# Fitting a nanobody to a plastocyanin-like domain

A tryptophan, with its broad indole ring, sits in a loop of our target, a plastocyanin-like domain-containing protein from the Terrabacteria group. The site around it includes a short strand, a neighbouring lysine and aspartate, and a loop that runs into a helix.

Target sequence: MAITLTGGMAEYDWGIDGRRFDMNQPLDGAHEIREGERVRFTITNDTEMWHPFHLHGHTYQHEGGGPRKDTSIILPKQALTVDFDADNPGLWVAHCHNIYHAETGMTTVIGYRA

Starting nanobody: AVQLQASGGGFVQPGGSLRLSCAASGFTDDDIIMGWFRQAPGKEREFVSAIYWRYGDTYYADSVKGRFTISRDNSKNTVYLQMNSLRAEDTATYYCAASDIYYDFTPDYVQYWGQGTQVTVSS

This is the structural model for those sequences.
């Protein structure tokens, strides 16, 4: 599953996959997963700023192993691949942990498909 | 109040090594980024390396990857920068920096700065 962090300081249009999160349409562009799967996110930072990627409701491992964590900084123009278990059904969010970037629109819903 | 005390600068020949230290006090949680910026004369302050205290993940500018290693000692609240294979372009004043993860880690938004320590790589 691919997630691209987008936006910039000039337009201040922080988003995911070129979309700014819209609280009035929260399921638009939502990322769907299934209970019981091991989910892989490939998160690409297509911006000139670093972004702490934060996942709610789950902890992930970086590709290659290591401890579980819920927040990882992704440097400009770099990518991070993580894996987590879809073992906590609900509606969750993932976002840049920078408060201004998240509030501007760098947020997505992570939803469980029936 | 957060205070940062940097040390370890000096003179070294190209290809040599130095180790910088930054002791911190006054932090209340571990959602803190600590690291190093540097500034050469006539240039803007630039990111060098950082560590995310909560998980210990480390980050490097492309210009220093493979040569510099950031590390920490949790018992002393201290961050280290091991600088190997030093080059003339590494000559700069090095600044320890710290911020909460919720804000940009850039020169304009870093919450706390240490005093600079000079690193000079003689040609």
């Amino acid at each position: 599953m691919a997630i691209t962090l987008t936006g910039g300081m000039a337009e201040y249009d922080w988003g995911i996959d070129g979309r700014r999160f819209d609280m009035n349409q929260p399921l638009d562009g939502a990322h769907e997963i299934r209970e019981g799967e091991r989910v892989r996110f490939t998160i690409t930072n297509d911006t000139e700023m670093w972004h702490p990627f934060h996942l709610h409701g789950h902890t992930y491992q970086h590709e290659g192993g290591g401890p579980r964590k819920d927040t990882s900084i992704i440097l400009p123009k770099q990518a991070l691949t993580v894996d987590f278990d879809a073992d906590n059904p609900g509606l969750w969010v993932a976002h840049c942990h920078n408060i201004y970037h998240a509030e501007t629109g760098m947020t997505t819903v992570i939803g469980y498909r029936a | 109040a957060v205070q940062l005390q940097a040390s370890g600068g000096g003179f070294v020949q190209p290809g040599g090594s130095l180790r910088l230290s930054c002791a911190a006090s006054g932090f209340t949680d571990d959602d803190i980024i600590m690291g190093w910026f540097r500034q050469a004369p006539g240039k803007e302050r630039e990111f060098v390396s950082a560590i995310y205290w909560r998980y210990g993940d480390t980050y490097y500018a492309d210009s220093v990857k493979g040569r510099f290693t950031i590390s920490r000692d949790n018992s002393k609240n201290t961050v280290y920068l091991q600088m190997n294979s030093l080059r003339a372009e590494d000559t700069a004043t090095y600044y320890c920096a710290a911020s909460d993860i919720y804000y940009d880690f850039t020169p304009d938004y870093v919450q706390y700065w240490g005093q600079g320590t000079q690193v000079t790589v003689s040609s």

All structures and effects on binding here are a prediction model's plausible guesses, and none has been measured. Residues are numbered sequentially along each chain, not by an antibody scheme.

In the starting model, the binder's Ile33, Phe47, Ala50 and Phe105 gather around that tryptophan, target Trp50. The binder's second recognition loop, CDR2, follows the target from Lys69 to Leu75, while CDR3 reaches target Pro52 and the stretch from His97 to His101. Each mutant is compared with the parent sequence, meaning the best design so far.

## 1. Tyr55Asn

Tyr55Asn, in CDR2, is predicted to be very harmful. The tyrosine lies against target Lys69 and Thr71 and hydrogen-bonds to both the backbone and the side chain of target Asp70. With asparagine, the model cannot place the binder reliably. Asparagine can form hydrogen bonds too, but it probably lacks the reach and flat surface to stand in for the ring. Tyr55 stays.

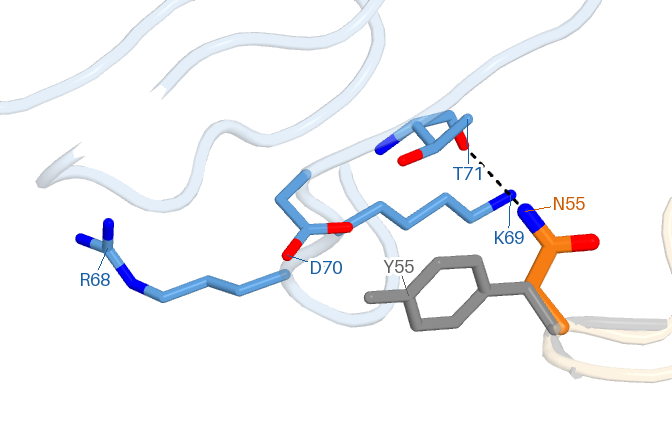
Binder Tyr55Asn beside target Lys69, Asp70 and Thr71, with the old side chain gray, the new one orange and target residues blue. The close-ups each come from a single predicted structure, whose polar contacts are dashed; some don't hold up in repeat predictions, and the text doesn't count them.

## 2. Tyr55Arg + Asp104Leu

Tyr55Arg + Asp104Leu ranks far worse than the parent sequence and is dropped. Besides removing the same tyrosine, it replaces a CDR3 aspartate that touches target Met49 and hydrogen-bonds to target Asn98 and His101. Leucine's side chain cannot make such bonds, and flexible arginine is a poor copy of a ring. No dependable complex emerges, and either substitution could be responsible.

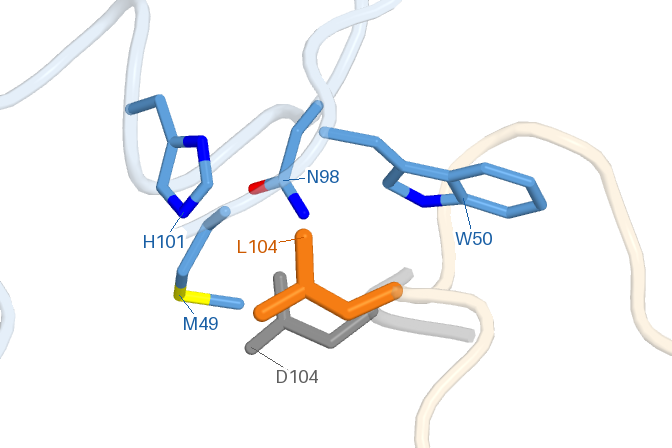
Binder Asp104Leu, overlaid on the earlier design's pose, with target Met49, Trp50, Asn98 and His101.

## 3. Tyr52Arg + Ile101Asn

With Tyr52Arg + Ile101Asn, predicted affinity falls steeply. In the parent sequence, Tyr52 of CDR2 rests on target Thr71 and Ile73, and Ile101 of CDR3 rests on target Pro52. Both substitutions bring more polar groups to largely nonpolar contacts, where shedding water may cost more than it returns. The mutant's position on the target is too uncertain to check this, and neither change is kept.

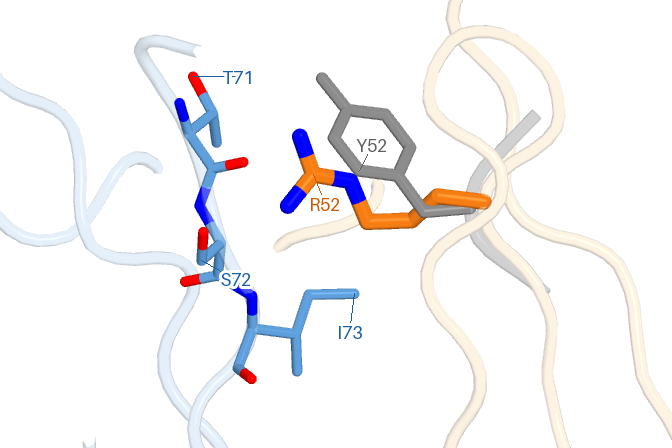
Binder Tyr52Arg, superimposed on the earlier design's pose, near target Thr71, Ser72 and Ile73.

## 4. Arg54Lys + Tyr59Val

The CDR2 pair Arg54Lys + Tyr59Val is predicted to be helpful. Binder Arg54 has no consistent partner, whereas Lys54 forms a salt bridge, a pairing of opposite charges, with target Asp70. Val59 gives up the tyrosine's hydrogen bond to the backbone of target Ile73, but still touches target Ile73 and Leu75 and now meets Trp50 as well.

The neighbours adjust. Binder Asp57 settles against target Ile73 and hydrogen-bonds to its backbone, and binder Ile101 reaches target His97. Meanwhile, binder Ile33 leaves target Ile73, and binder Phe47 and Ala50 leave target Trp50. The gain could come from the salt bridge, from a compact valine suiting a hydrophobic patch, or from both. The two substitutions enter the parent sequence together.

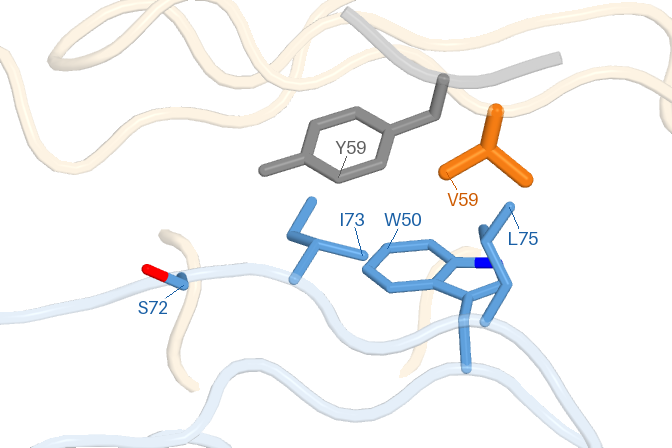
Binder Tyr59Val among target Trp50, Ser72, Ile73 and Leu75.

## 5. Ile33Trp + Phe105Val

Ile33Trp + Phe105Val ranks worse, so the parent sequence stands. Both positions, in CDR1 and CDR3 respectively, touch target Trp50 before and after. Elsewhere, binder Ala50 returns to that tryptophan, binder Asp57 trades target Ile73 for a salt bridge with target Lys69, and binder Tyr102 loses its packing against target Ile99. Enlarging one side chain while shrinking the other may shift how the binder sits. Notice that keeping a contact does not guarantee an equally good fit.

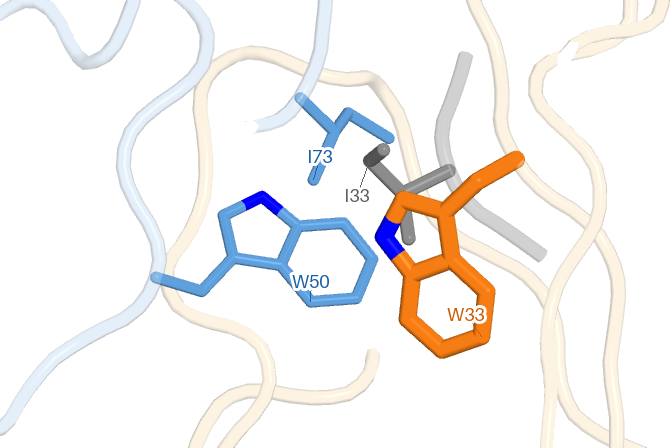
Binder Ile33Trp next to target Trp50 and Ile73.

## 6. Asp57Trp

Asp57Trp, in CDR2, makes predicted affinity fall sharply. The aspartate lies against target Ile73 and hydrogen-bonds to its backbone, while the mutant finds no convincing docking arrangement. Tryptophan is much larger and has no side-chain oxygen to accept a hydrogen bond, so crowding and loss of that bond are both plausible causes. Asp57 is retained.

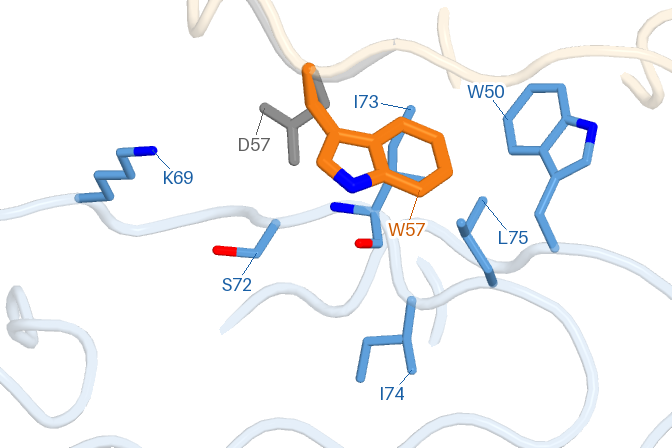
Binder Asp57Trp, placed on the earlier design's pose, with target Trp50, Lys69, Ile73 and Leu75.

## 7. Val59Leu + Ile101Tyr

Val59Leu + Ile101Tyr is predicted to be strongly harmful and is discarded. Binder Val59 sits among target Trp50, Ile73 and Leu75, and binder Ile101 against target Pro52 and His97. Both replacements add bulk, perhaps more than these spaces accept. Without a trustworthy model of the mutant complex, we cannot tell where the trouble lies.

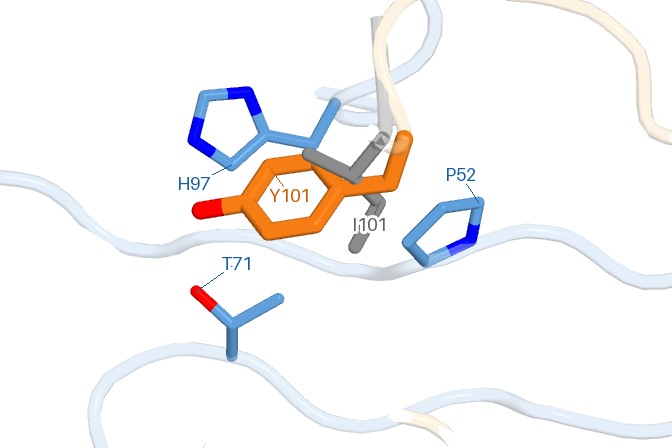
Binder Ile101Tyr with target Pro52, Thr71 and His97.

## 8. Lys54Gly + Ile101Thr

The mutant Lys54Gly + Ile101Thr ranks much worse, leaving the parent sequence unchanged. Glycine removes the side chain that pairs with target Asp70 and may loosen CDR2. Threonine is branched like isoleucine, but offers target Pro52 and His97 a smaller, more polar surface. The binder's placement becomes uncertain, and the two effects cannot be separated.

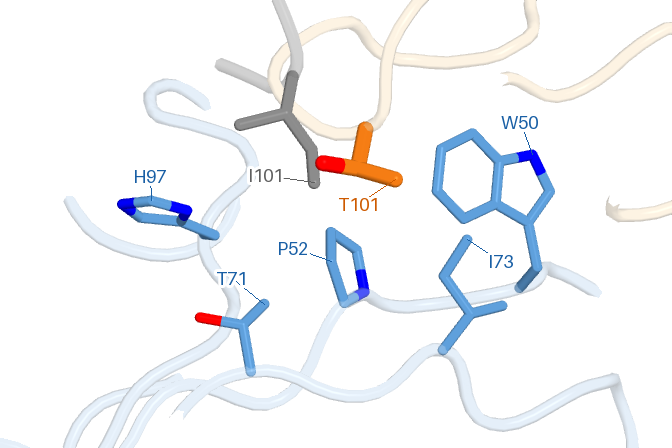
Binder Ile101Thr amid target Trp50, Pro52, Thr71, Ile73 and His97.

## 9. Ile33Arg + Tyr52His

For Ile33Arg + Tyr52His, predicted affinity falls a long way. Arginine puts a charge where CDR1 had a hydrocarbon against target Trp50, and histidine gives CDR2 a smaller, more polar ring beside target Thr71. Poorer nonpolar packing is a reasonable guess, though no reliable arrangement is available to inspect. Neither substitution goes forward.

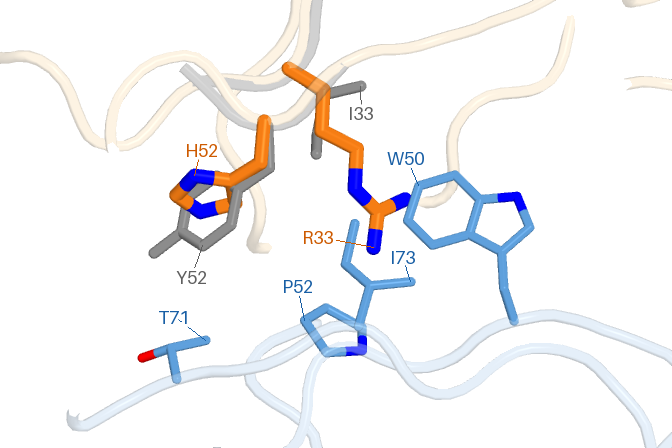
Binder Ile33Arg + Tyr52His, overlaid on the earlier design's pose, with target Trp50, Pro52, Thr71 and Ile73.

## 10. Tyr102Arg

With Tyr102Arg, in CDR3, predicted affinity rises, and arginine joins the parent sequence. Both residues lie against target His97 and Ile99 and make a main-chain hydrogen bond to the backbone of Ile99. That bond needs no particular side chain, which may be why the position accepts such a different one. The contacts do not explain the improvement, however: the only other change is that binder Asp104 loses its hydrogen bond to target His101.

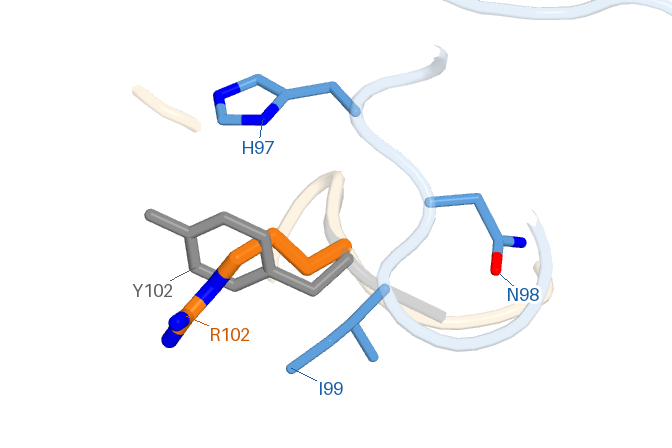
Binder Tyr102Arg alongside target His97, Asn98 and Ile99.

## 11. Asp31Asn

Asp31Asn, in CDR1, is predicted to be harmful and is not adopted. The aspartate only grazes target His97, and asparagine makes no lasting contact. Since the two are nearly the same shape, the negative charge may matter at a distance, but so faint a contact explains little.

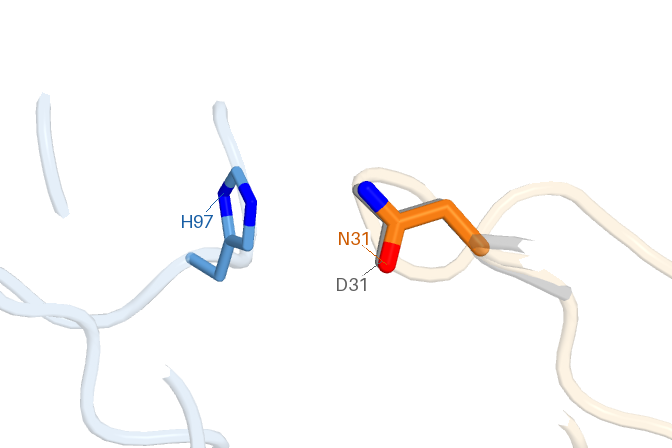
Binder Asp31Asn and target His97.

## 12. Ile101Pro + Tyr103Phe

Ile101Pro + Tyr103Phe, both in CDR3, ranks far worse. Binder Pro101 keeps target His97 but loses target Pro52, while binder Phe103 still leans on target Tyr100. Binder Asp57 also gains a salt bridge with target Lys69, evidently too little to compensate. Proline restricts the backbone and lacks an amide hydrogen, so it could distort the loop as well as shed a contact. The pair is set aside.

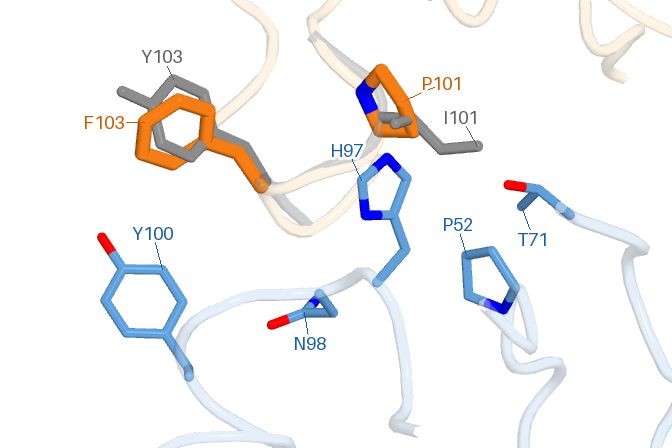
Binder Ile101Pro + Tyr103Phe with target Pro52, His97, Asn98 and Tyr100.

## 13. Tyr103Phe

Tyr103Phe alone is predicted to be harmless, ranking about level with the parent sequence, which keeps its tyrosine. The ring now loses its packing against target Tyr100 and merely brushes target Asn98 and Ile99, while binder Asp57 picks up target Ser72. The hydroxyl therefore seems dispensable. This single substitution also helps us read mutant 12, pointing to proline as the main source of that loss.

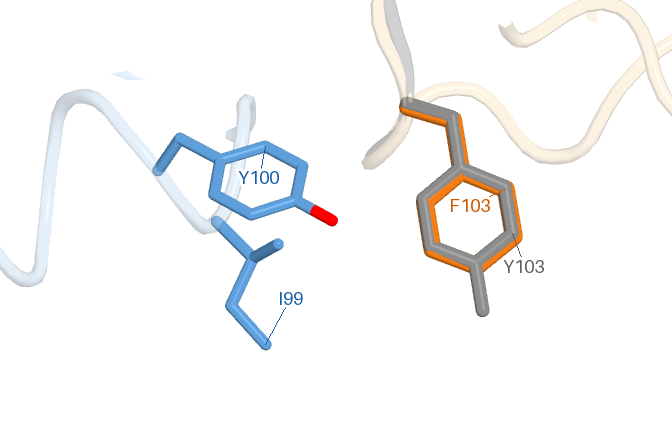
Binder Tyr103Phe beside target Ile99 and Tyr100.

## 14. Ile101Pro + Arg102Tyr

Ile101Pro + Arg102Tyr brings a large fall in predicted affinity and is rejected. The restored tyrosine makes the same contacts as arginine with target His97 and Ile99, and proline again loses target Pro52. Mutant 10 suggests that reverting to tyrosine costs something, but the size of this drop is consistent with a further penalty from proline.

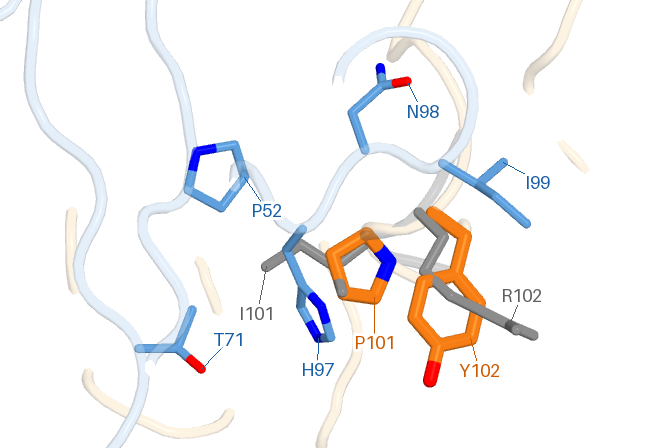
Binder Ile101Pro + Arg102Tyr with target Pro52, His97, Asn98 and Ile99.

## 15. Ile101Trp

Ile101Trp is predicted to be severely harmful. Isoleucine fits against target Pro52 and His97, but with tryptophan the model settles on no credible complex. Here the position is changed alone, so the result belongs to it: being hydrophobic is apparently not enough, and size and shape probably matter too. Ile101 remains.

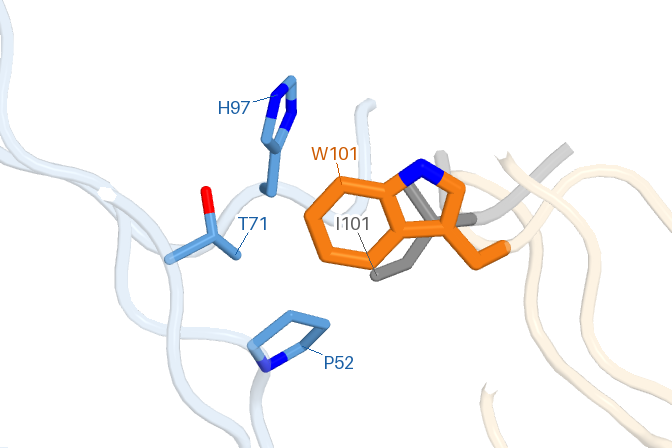
Binder Ile101Trp near target Pro52, Thr71 and His97.

## 16. Ser99Gly + Arg102Gln

Ser99Gly + Arg102Gln, both in CDR3, ranks better and becomes the parent sequence. Binder position 99 has no persistent target contact as either serine or glycine. Binder Gln102 keeps the backbone hydrogen bond and packing with target Ile99 but no longer rests on target His97. These contacts do not account for the gain. Glycine might let the loop bend more comfortably, but neither substitution is tested alone.

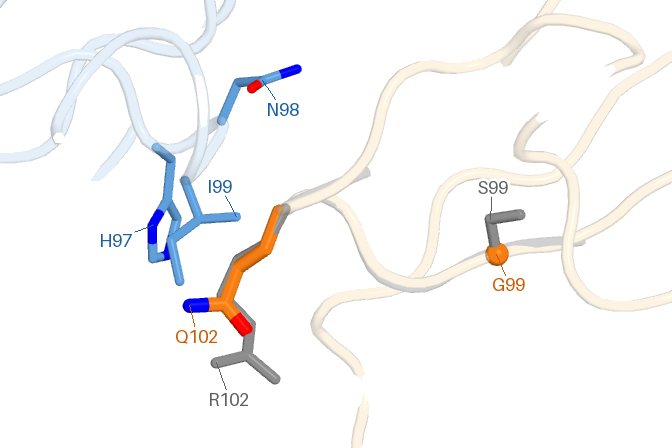
Binder Ser99Gly + Arg102Gln with target His97, Asn98 and Ile99.

## The resulting design

Mutant 16 is the best design overall, differing from the start by Arg54Lys + Tyr59Val + Ser99Gly + Tyr102Gln. It ranks far better than the starting nanobody, and its interface is predicted with confidence.

Final sequence: AVQLQASGGGFVQPGGSLRLSCAASGFTDDDIIMGWFRQAPGKEREFVSAIYWKYGDTVYADSVKGRFTISRDNSKNTVYLQMNSLRAEDTATYYCAAGDIQYDFTPDYVQYWGQGTQVTVSS

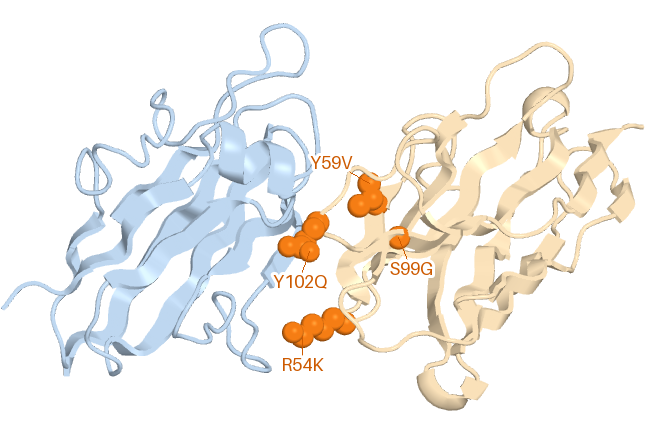
The whole final complex, with the target pale blue, the binder pale orange and side chains that differ from the start as orange spheres.

## What this target wants from a binder

Along the target's Lys69 to Leu75 stretch, the predictions favor a CDR2 that combines packing with well-placed polar groups. Binder Tyr55 supplies a ring and hydrogen bonds to target Asp70, and the small Asp57 bonds to the backbone of target Ile73. Binder Lys54, facing target Asp70, and compact Val59, on the hydrophobic patch, are favored as a pair.

Against target Pro52 and His97, the predictions favor a medium-sized, branched hydrophobic residue, binder Ile101. Every mutant replacing it ranks far worse, although only tryptophan is tried alone. Paired substitutions also suggest keeping binder Ile33 and Phe105 on target Trp50, and binder Tyr52 on target Thr71. There is more freedom at binder position 102, where tyrosine, arginine and glutamine all preserve the backbone bond to target Ile99, with glutamine alongside binder Gly99 ranking best. Binder position 103 accepts tyrosine or phenylalanine.

On the binder, the predictions argue against losing the tyrosine at 55, putting tryptophan at 57 or 101, placing proline at 101 and neutralizing Asp31. Less certainly, they also disfavor charged or more polar replacements for the residues that make nonpolar contacts.